The target is the bacterial large ribosomal subunit protein uL24.

Target sequence: MKIKKGDNVIVIAGKDRGKTGKVEKVFTKTDMVLVEGVNVITKHQKNRRSGSQGQVVKKAAPVHVSNVALSEGGKPVRVGYKQEGEKKARVSRKSGKTI

Starting antibody Fv, with each chain numbered sequentially: VH: QVQLQQPGAELVKPGASVKLSCKASGYTFTESLMHWVKQRPGRGLEWIGRILPEVGKTKYNEKFKSKATLTVDKPSSTAYMQLSSLTSEDSAVYYCARVSIGPQGSFDYWGQGTTVTVSS VL: QAVVTQESALTTSPGETVTLTCRSSTGAVTESNYANWVQEKPDHLFTGLIGGTSNREPGVPARFSGSLIGNKAALTITGAQTEDEAIYFCALQYGADEVFGGGTKLTVL

In silico complex, binder last:
């Protein structure tokens, strides 16, 4: 089952396990995803202009897809498919709703 | 009452495969991870891998990736581990253990283990 | 792969405080390693004590506590009892992987 941008996921292992969030980006070459509110790190960004101070920025870092599952209602959910015209739509096997 | 029930013993021949079972009861099977752990005589625990029963997603210890296959049967709330190409190195006690998904999750409930003996 | 190291054996007496440690070969143990402590009593009787470094499972006596001390995870038994004689394993999580320590045999004399 493939995680896509916009999916709601729950973290099942590693840092932040139990947290849920939307997938903001998928990195298919490394099997990583960015998930809103998950694996947030603090970065110090330098400012190259004279007289300016650097900033502290909170930024999500990628997590491996093996550490997440699709989520519905804060719980892991399996994906199904149903026919919508000539195409198939992803649905929750729990609720039947489109994902 | 959470329970993980495993058969007590399996006697198998070298080169064969065995499929070990772990029947869960007393909780919602699909809402926790199931882990498998190897204990060889004298001490020590080796983590084999885990499965998320709702979706069948697995993660294996690299050492066991070609040895073990984890599956579940959701209707019977049963987790399985198949061990292939058995050798004497595979003689051990094998446990299933539950881990809740949340950040407080621990290996809270364990089966009593299945003793696998590989002998000719 | 990471190696998790525990004392092989410790001896204490009833009423004493004893601390078991859990060290990672990769560096300091942090909250992100989700340290777990498990008790093994005779006949393969395993019971989870602590998850997520310090979270005591329901029904586990209050004398058991988990923490980070220095660069290690620690299980402290405050006021040890004779029934606490057992083997104690820690497990540390590294990403999606779990690694168990070798176990500490605790003797209560």
């Amino acid at each position: 089952m493939k995680i896509k941008k916009g999916d709601n996921v729950i973290v099942i292992a590693g840092k932040d396990r139990g947290k849920t969030g939307k997938v903001e980006k998928v990195f298919t070459k490394t099997d990583m995803v960015l998930v809103e509110g998950v694996n947030v790190i603090t970065k110090h960004q330098k400012n190259r202009r004279s007289g300016s101070q650097g900033q502290v920025v909170k930024k999500a870092a990628p997590v491996h897809v093996s550490n997440v599952a699709l989520s519905e209602g804060g719980k892991p959910v399996r994906v199904g498919y149903k026919q919508e015209g000539e195409k198939k739509a992803r649905v929750s096997r729990k609720s039947g709703k489109t994902i | 009452q959470v329970q993980l029930q495993q058969p007590g013993a399996e006697l198998v021949k070298p080169g064969a495969s065995v499929k070990l079972s772990c029947k869960a009861s007393g909780y919602t099977f699909t809402e926790s991870l199931m882990h498998w752990v190897k204990q060889r005589p004298g001490r020590g625990l080796e983590w084999i891998g885990r499965i998320l029963p709702e979706v069948g997603k697995t993660k294996y210890n690299e050492k066991f990736k070609s040895k073990a296959t984890l599956t579940v049967d959701k209707p019977s709330s049963t987790a399985y581990m198949q061990l292939s190409s058995l050798t004497s190195e595979d003689s051990a006690v094998y446990y299933c253990a539950r881990v809740s998904i949340g950040p407080q999750g621990s290996f809270d409930y364990w089966g009593q283990g299945t003793t696998v003996t590989v002998s000719s | 792969q990471a190696v998790v190291t525990q004392e092989s054996a410790l001896t204490t007496s009833p009423g004493e405080t004893v601390t078991l440690t859990c060290r990672s070969s990769t560096g300091a143990v942090t909250e992100s390693n989700y340290a777990n402590w498990v008790q093994e009593k005779p006949d393969h009787l395993f019971t989870g004590l602590i998850g997520g470094t310090s979270n005591r499972e329901p029904g586990v006596p209050a004398r058991f506590s988990g923490s980070l001390i220095g660069n290690k995870a620690a299980l402290t038994i405050t006021g040890a009892q004779t029934e606490d004689e057992a083997i104690y394993f820690c497990a540390l999580q590294y990403g999606a992987d779990e690694v168990f320590g070798g176990g500490t045999k605790l003797t209560v004399l």

Every structure and binding outcome here is a prediction from modeled complexes, not a measurement.

In which direction do VH K59→Y, V99→W and G102→W, with VL Q93→M, push predicted binding?

Prediction: Downward from the starting design. Neither antibody can be placed reliably on the target, so contacts cannot explain the drop.

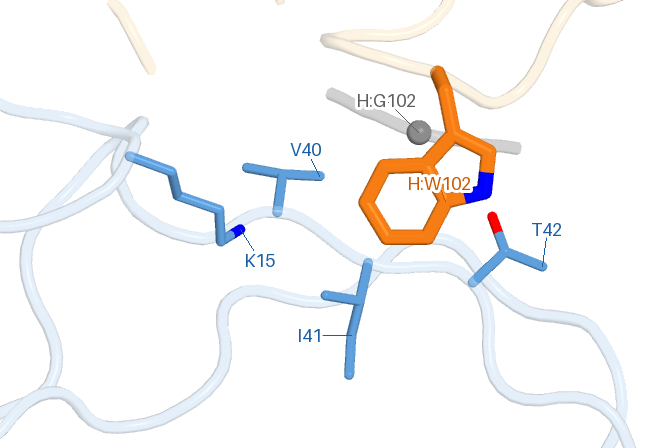
VH G102→W near target K15, V40, I41 and T42, with the old binder overlaid on the new pose, the old side chain gray, the new one orange and target residues blue. Throughout, dashed lines are the polar contacts of just the one model drawn; the text goes by what most predictions agree on, which may be fewer bonds.

True or false: VH S106→W with VL A96→I makes the starting design a weaker binder in the model.

Prediction: True, it becomes weaker. Both CDR3 loops gain hydrophobic bulk, but the mutant still has no well-defined position on the target.

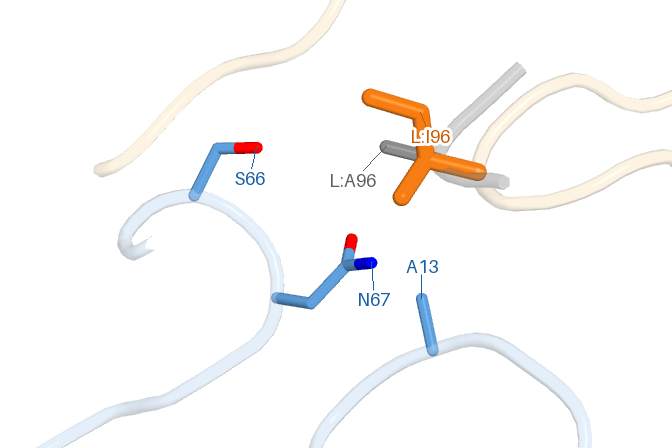
VL A96→I with target A13, S66 and N67.

True or false: VH V55→E with VL Y34→W would boost the starting design's expected affinity.

Prediction: False; affinity goes down. A negative charge in CDR-H2 and a larger ring in CDR-L1 leave the binding mode unresolved.

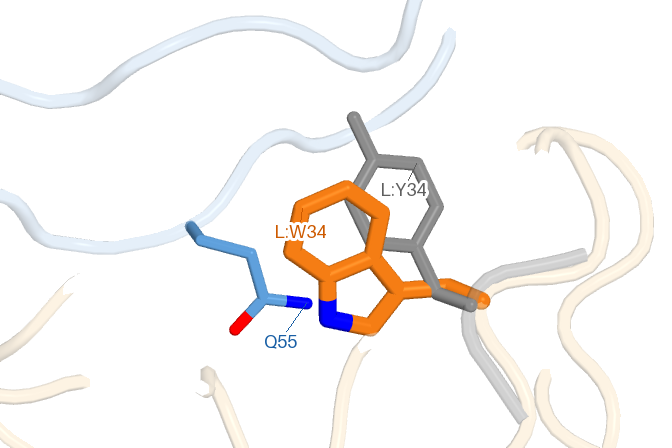
VL Y34→W near target Q55, with the old binder overlaid on the new pose.

Does VH L52→V with VL E98→W weaken or strengthen modeled binding?

Prediction: It weakens it relative to the start. CDR-H2 gets a shorter side chain and CDR-L3 trades an acid for an aromatic ring, with no trustworthy contacts to show which matters.

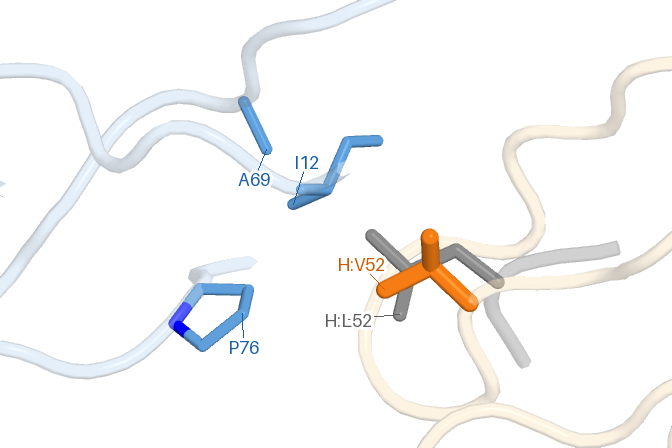
VH L52→V with target I12, A69 and P76.

Which way do VH R50→K, L52→G, G102→K and G105→F move computed binding?

Prediction: Downward. The placement remains too uncertain to interpret, and the starting design is still the best design so far.

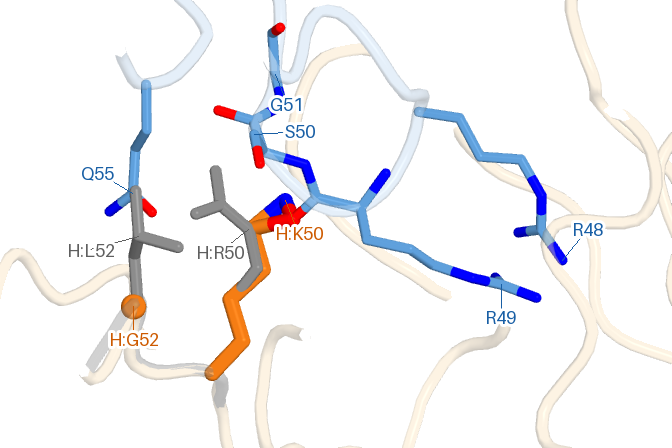
VH R50→K and L52→G near target R48, R49, S50 and Q55, with the old binder overlaid on the new pose.

True or false: VH L33→P and V55→T, with VL Y34→W and E98→L, give a weaker predicted binder.

Prediction: True, it is weaker than the start. Again no dependable complex emerges to explain why, and none of the substitutions is kept.

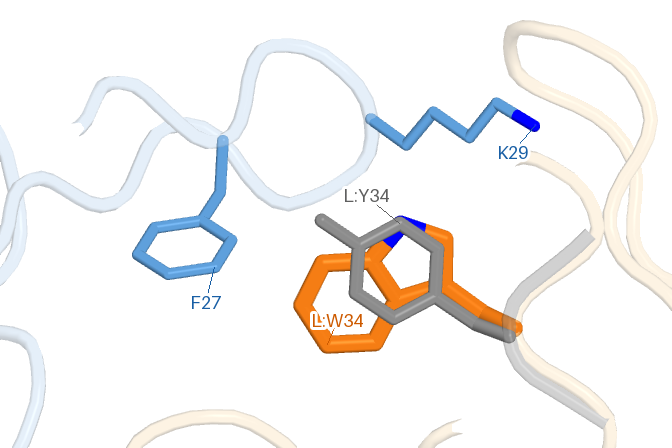
VL Y34→W near target F27 and K29, with the old binder overlaid on the new pose.

True or false: VH V55→I would raise the antibody's modeled affinity.

Prediction: True, affinity rises sharply. The antibody now adopts a defined pose, in which VH I55 of CDR-H2 rests against target P76, V77 and R78 and hydrogen-bonds to that arginine through its own backbone. Isoleucine keeps valine's branching and adds one carbon, which plausibly helps it reach the nonpolar parts of this target loop. This mutant becomes the best design so far.

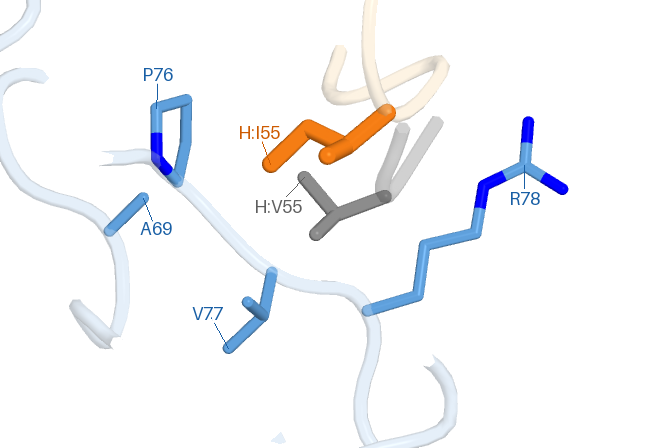
VH V55→I with target A69, P76, V77 and R78.

Do VH I55→Y, G56→Q and K57→Q, with VL S32→V, weaken or strengthen predicted binding?

Prediction: They weaken it, and are dropped. The pose shifts, and VH Y55 lies against target M1, A69, L70 and V79, hydrogen-bonding to the backbone of L70 and V77. VH Q56 loses glycine's faint contact with target R78. VH Q57 keeps the bonds to the target backbone at V65 and V68 but leaves S66, while VL V32 picks up target K15.

Other contacts form too, yet VH L33 parts from target A13, and VH L52 from target I12 and P76. Losing this hydrophobic packing may outweigh the gains.

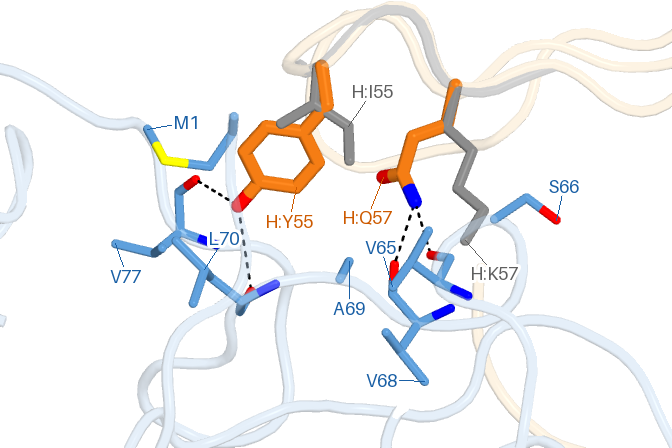
VH I55→Y and K57→Q near target M1, V65, V68, L70 and V77, with the old binder overlaid on the new pose.

In which direction does VL Y34→N push expected binding?

Prediction: Steeply downward. In the best design so far, this CDR-L1 tyrosine lies against target G14 and K15. With the smaller, polar asparagine the pose becomes uncertain, suggesting that this design relies on the ring's packing. The mutant is set aside.

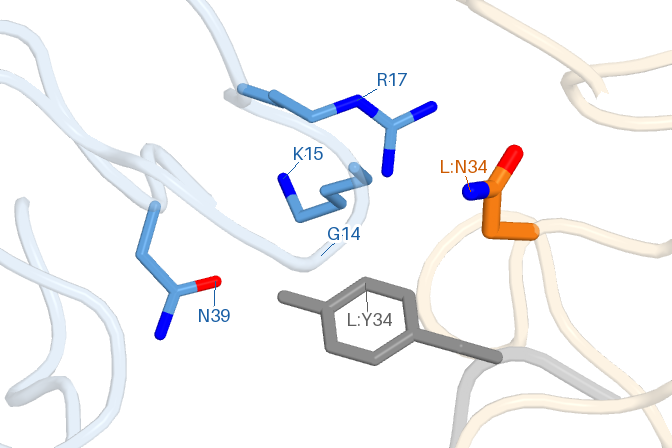
VL Y34→N with target G14, K15, R17 and N39.

True or false: VH K57→H with V99→Y makes the antibody a weaker binder in the model.

Prediction: True, much weaker than the best design so far. VH K57 had hydrogen-bonded to the target backbone at V65 and V68, and VH V99 had grazed target R17. The mutant has no settled pose. Histidine may lack lysine's reach, or tyrosine may crowd CDR-H3.

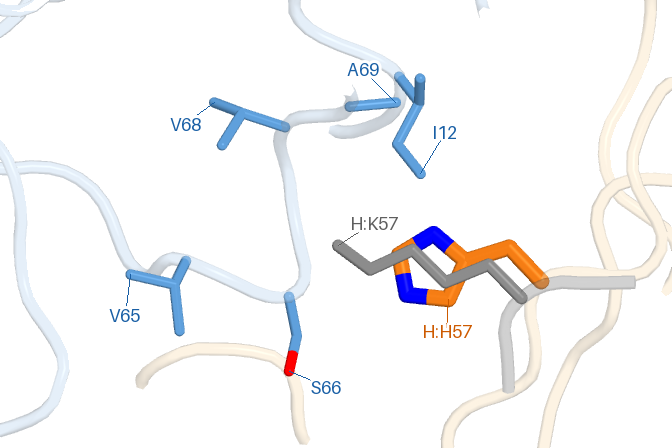
VH K57→H with target I12, V65, S66 and V68.

True or false: VH S32→F with Q104→F would improve computed affinity.

Prediction: False; it falls far below that of the best design so far. VH S32 only brushed target R17 and VH Q104 had no lasting contact, so lost interactions hardly explain why the pose becomes unreliable. The new rings may be difficult to accommodate.

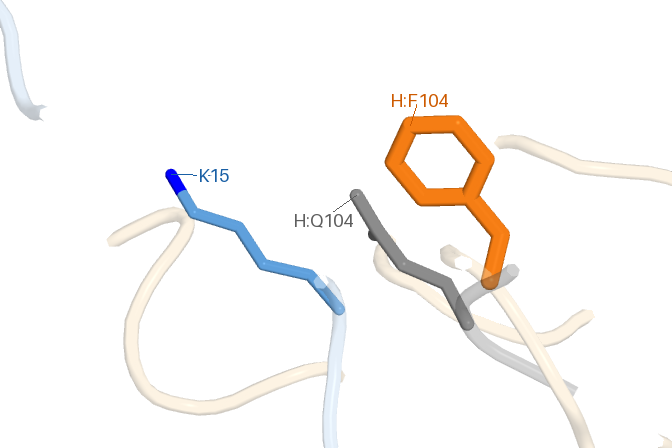
VH Q104→F near target K15, with the mutant overlaid on the earlier pose.

Does VH R50→T with G56→W weaken or strengthen modeled binding?

Prediction: It weakens it greatly, and the pair is discarded. VH R50 in CDR-H2 had hydrogen-bonded to target N67 and the backbone of S66, a span threonine probably cannot cover. Tryptophan also adds bulk where glycine sat beside target R78. Either change could account for the loss of a defined pose.

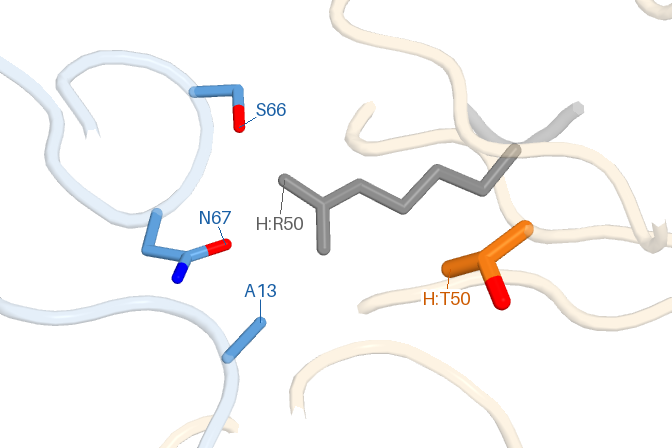
VH R50→T with target A13, S66 and N67.

Which way do VH G56→D and G102→K, with VL Y34→N and Q93→L, move predicted binding?

Prediction: Upward, and all four enter the best design so far. Where the glycines made only glancing contact, VH D56 forms a salt bridge with target R78, and the backbone of VH K102 hydrogen-bonds to target R17. VL N34 keeps target G14 but loses K15, and VL L93 skims target G14 and N67 as glutamine did.

VL Y34→N was very costly alone, so the new bonds to the arginines may compensate for it. No single substitution can be given the credit.

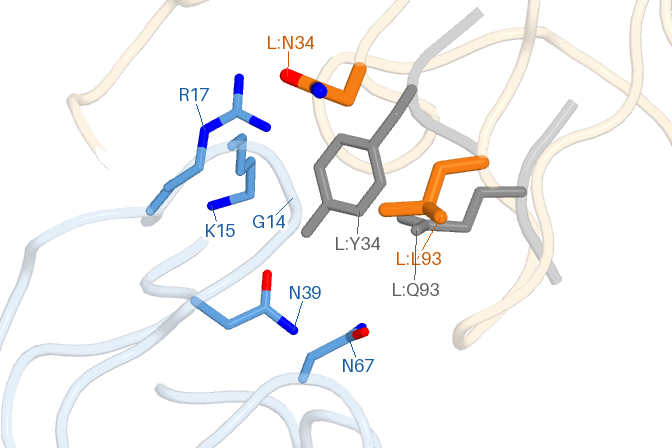
VL Y34→N and Q93→L with target G14, K15, R17 and N67.

True or false: VH I101→Q and G105→R, with VL N34→G and G95→L, yield a weaker predicted binder.

Prediction: True, it is weaker than the best design so far. VH Q101 gains a hydrogen bond to the backbone of target K15 and leans on R17, while VL L95 adds target M32 and keeps its backbone bond to N67. However, VH R105 and VL G34 hold no stable contact, VH L52 leaves target P76, and VH S100 loses its backbone bond to target R17. The new contacts apparently do not repay those losses.

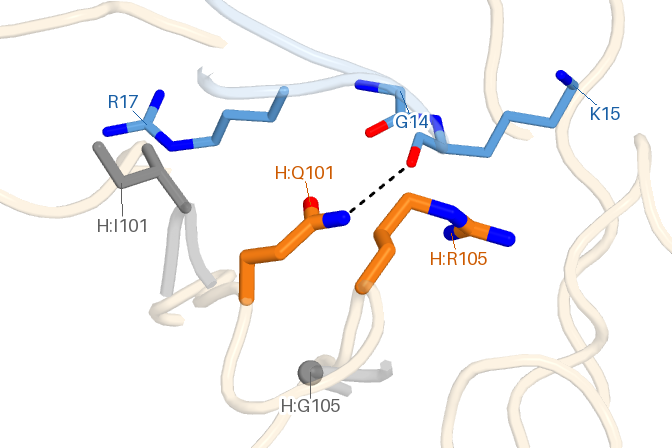
VH I101→Q and G105→R near target G14, K15 and R17, with the old binder overlaid on the new pose.

True or false: VH R50→D with I55→T would boost expected affinity.

Prediction: False; it drops sharply, and neither is kept. The mutant cannot be placed with confidence. A short acid replaces the arginine that bonded to target S66 and N67, and a small polar residue replaces the isoleucine against target P76, V77 and R78. Two CDR-H2 anchors are probably disturbed together.

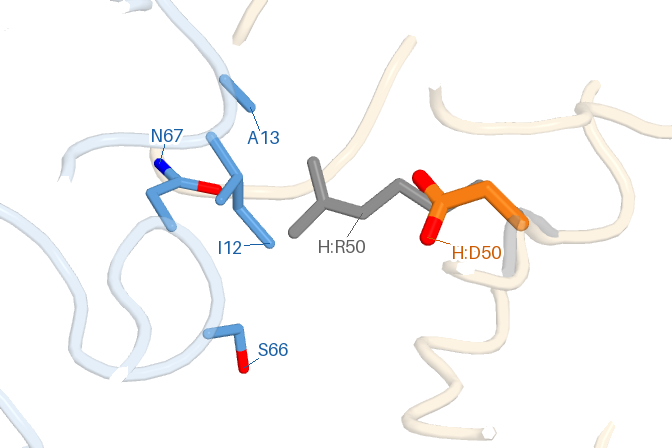
VH R50→D near target I12, A13, S66 and N67, with the mutant overlaid on the earlier pose.

Does VH S100→G weaken or strengthen computed binding?

Prediction: Neither; it holds about steady. The backbone hydrogen bond from this CDR-H3 position to target R17 gives way to a marginal contact, suggesting that this bond alone contributes little. The best design so far keeps its serine.

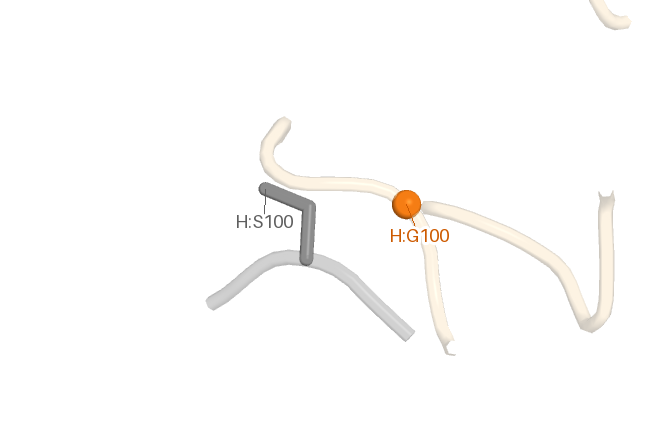
VH S100→G, with no target residue near enough to draw.

In which direction do VH L33→F and L52→Y push modeled binding?

Prediction: Far downward, so both leucines stay. VH F33 in CDR-H1 reaches target I12 as well as A13, but VH Y52 keeps only target I12 and loses P76. Elsewhere, VH K57 leaves target I12, VH S100 loses its bond to target R17, and VL N34 leaves target G14. The larger rings may keep the surrounding loops from seating closely.

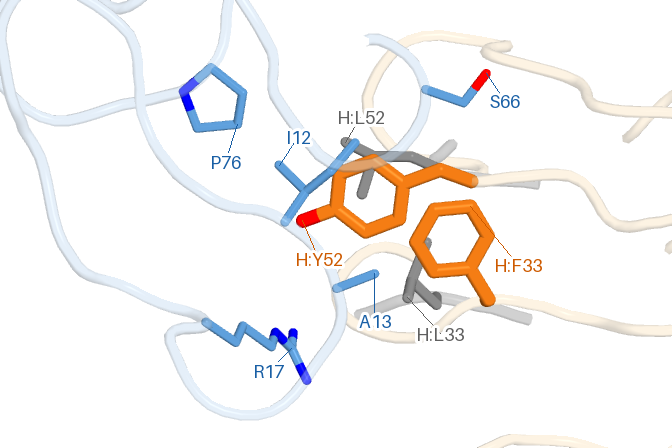
VH L33→F and L52→Y with target I12, A13, R17 and P76.

True or false: VH V99→I with S106→G makes the antibody a weaker binder in the model.

Prediction: False, it becomes stronger, and both are kept. VH I99 sits against target R17, which valine only grazed, plausibly because the extra carbon meets the arginine's aliphatic stretch. VH position 106 has no lasting target contact before or after, though glycine could help CDR-H3 adjust. The two contributions cannot be separated.

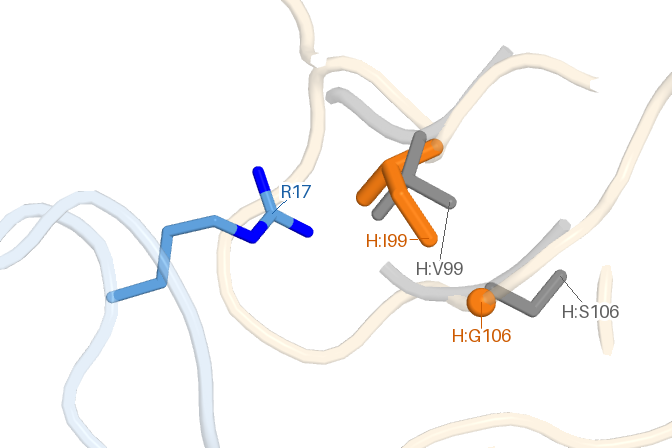
VH V99→I and S106→G with target R17.

This mutant is the best overall, with a confidently modeled interface and far stronger predicted binding than the start. It carries VH V55→I, G56→D, V99→I, G102→K and S106→G, plus VL Y34→N and Q93→L.

Final sequence: VH: QVQLQQPGAELVKPGASVKLSCKASGYTFTESLMHWVKQRPGRGLEWIGRILPEIDKTKYNEKFKSKATLTVDKPSSTAYMQLSSLTSEDSAVYYCARISIKPQGGFDYWGQGTTVTVSS VL: QAVVTQESALTTSPGETVTLTCRSSTGAVTESNNANWVQEKPDHLFTGLIGGTSNREPGVPARFSGSLIGNKAALTITGAQTEDEAIYFCALLYGADEVFGGGTKLTVL

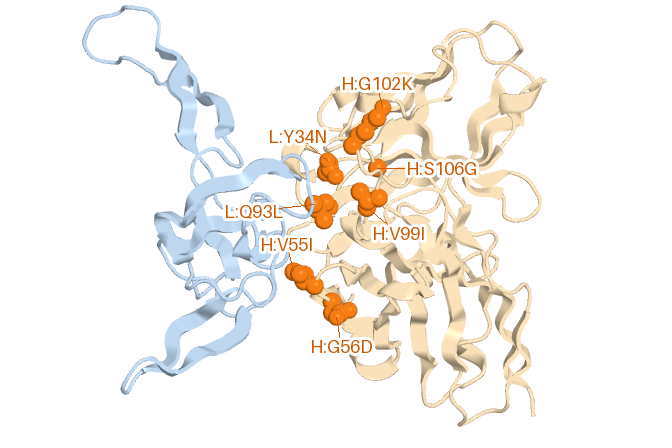
The whole final complex, with the target pale blue, the binder pale orange and side chains that differ from the start as orange spheres.

The predictions favor a binder anchored by CDR-H2. The clearest preference is isoleucine at VH 55, against target P76, V77 and R78. Beside it, aspartate at VH 56 pairs with target R78, although its benefit appears only in combination. Long, basic hydrogen-bond donors suit VH 50, facing target S66 and N67, and VH 57, facing the target backbone at V65 and V68. Leucines at VH 33 and 52 cover the nonpolar target residues A13, I12 and P76.

Around target R17, the favored CDR-H3 offers isoleucine at VH 99 and backbone hydrogen bonds from VH S100, K102, P103 and G105. VL N34, G95 and A96 add contacts with target G14, N67 and H64, respectively.

The models disfavor mutants that put aromatic bulk at VH 33, 52, 55, 56 or 99, shorten VH R50 or K57, or make VH 55 polar, though all of these come from combined substitutions. They also disfavor trading the VL 34 tyrosine for asparagine without support elsewhere. Modest aliphatic extensions that preserve existing contacts fare better than large side chains that gain new contacts at their expense.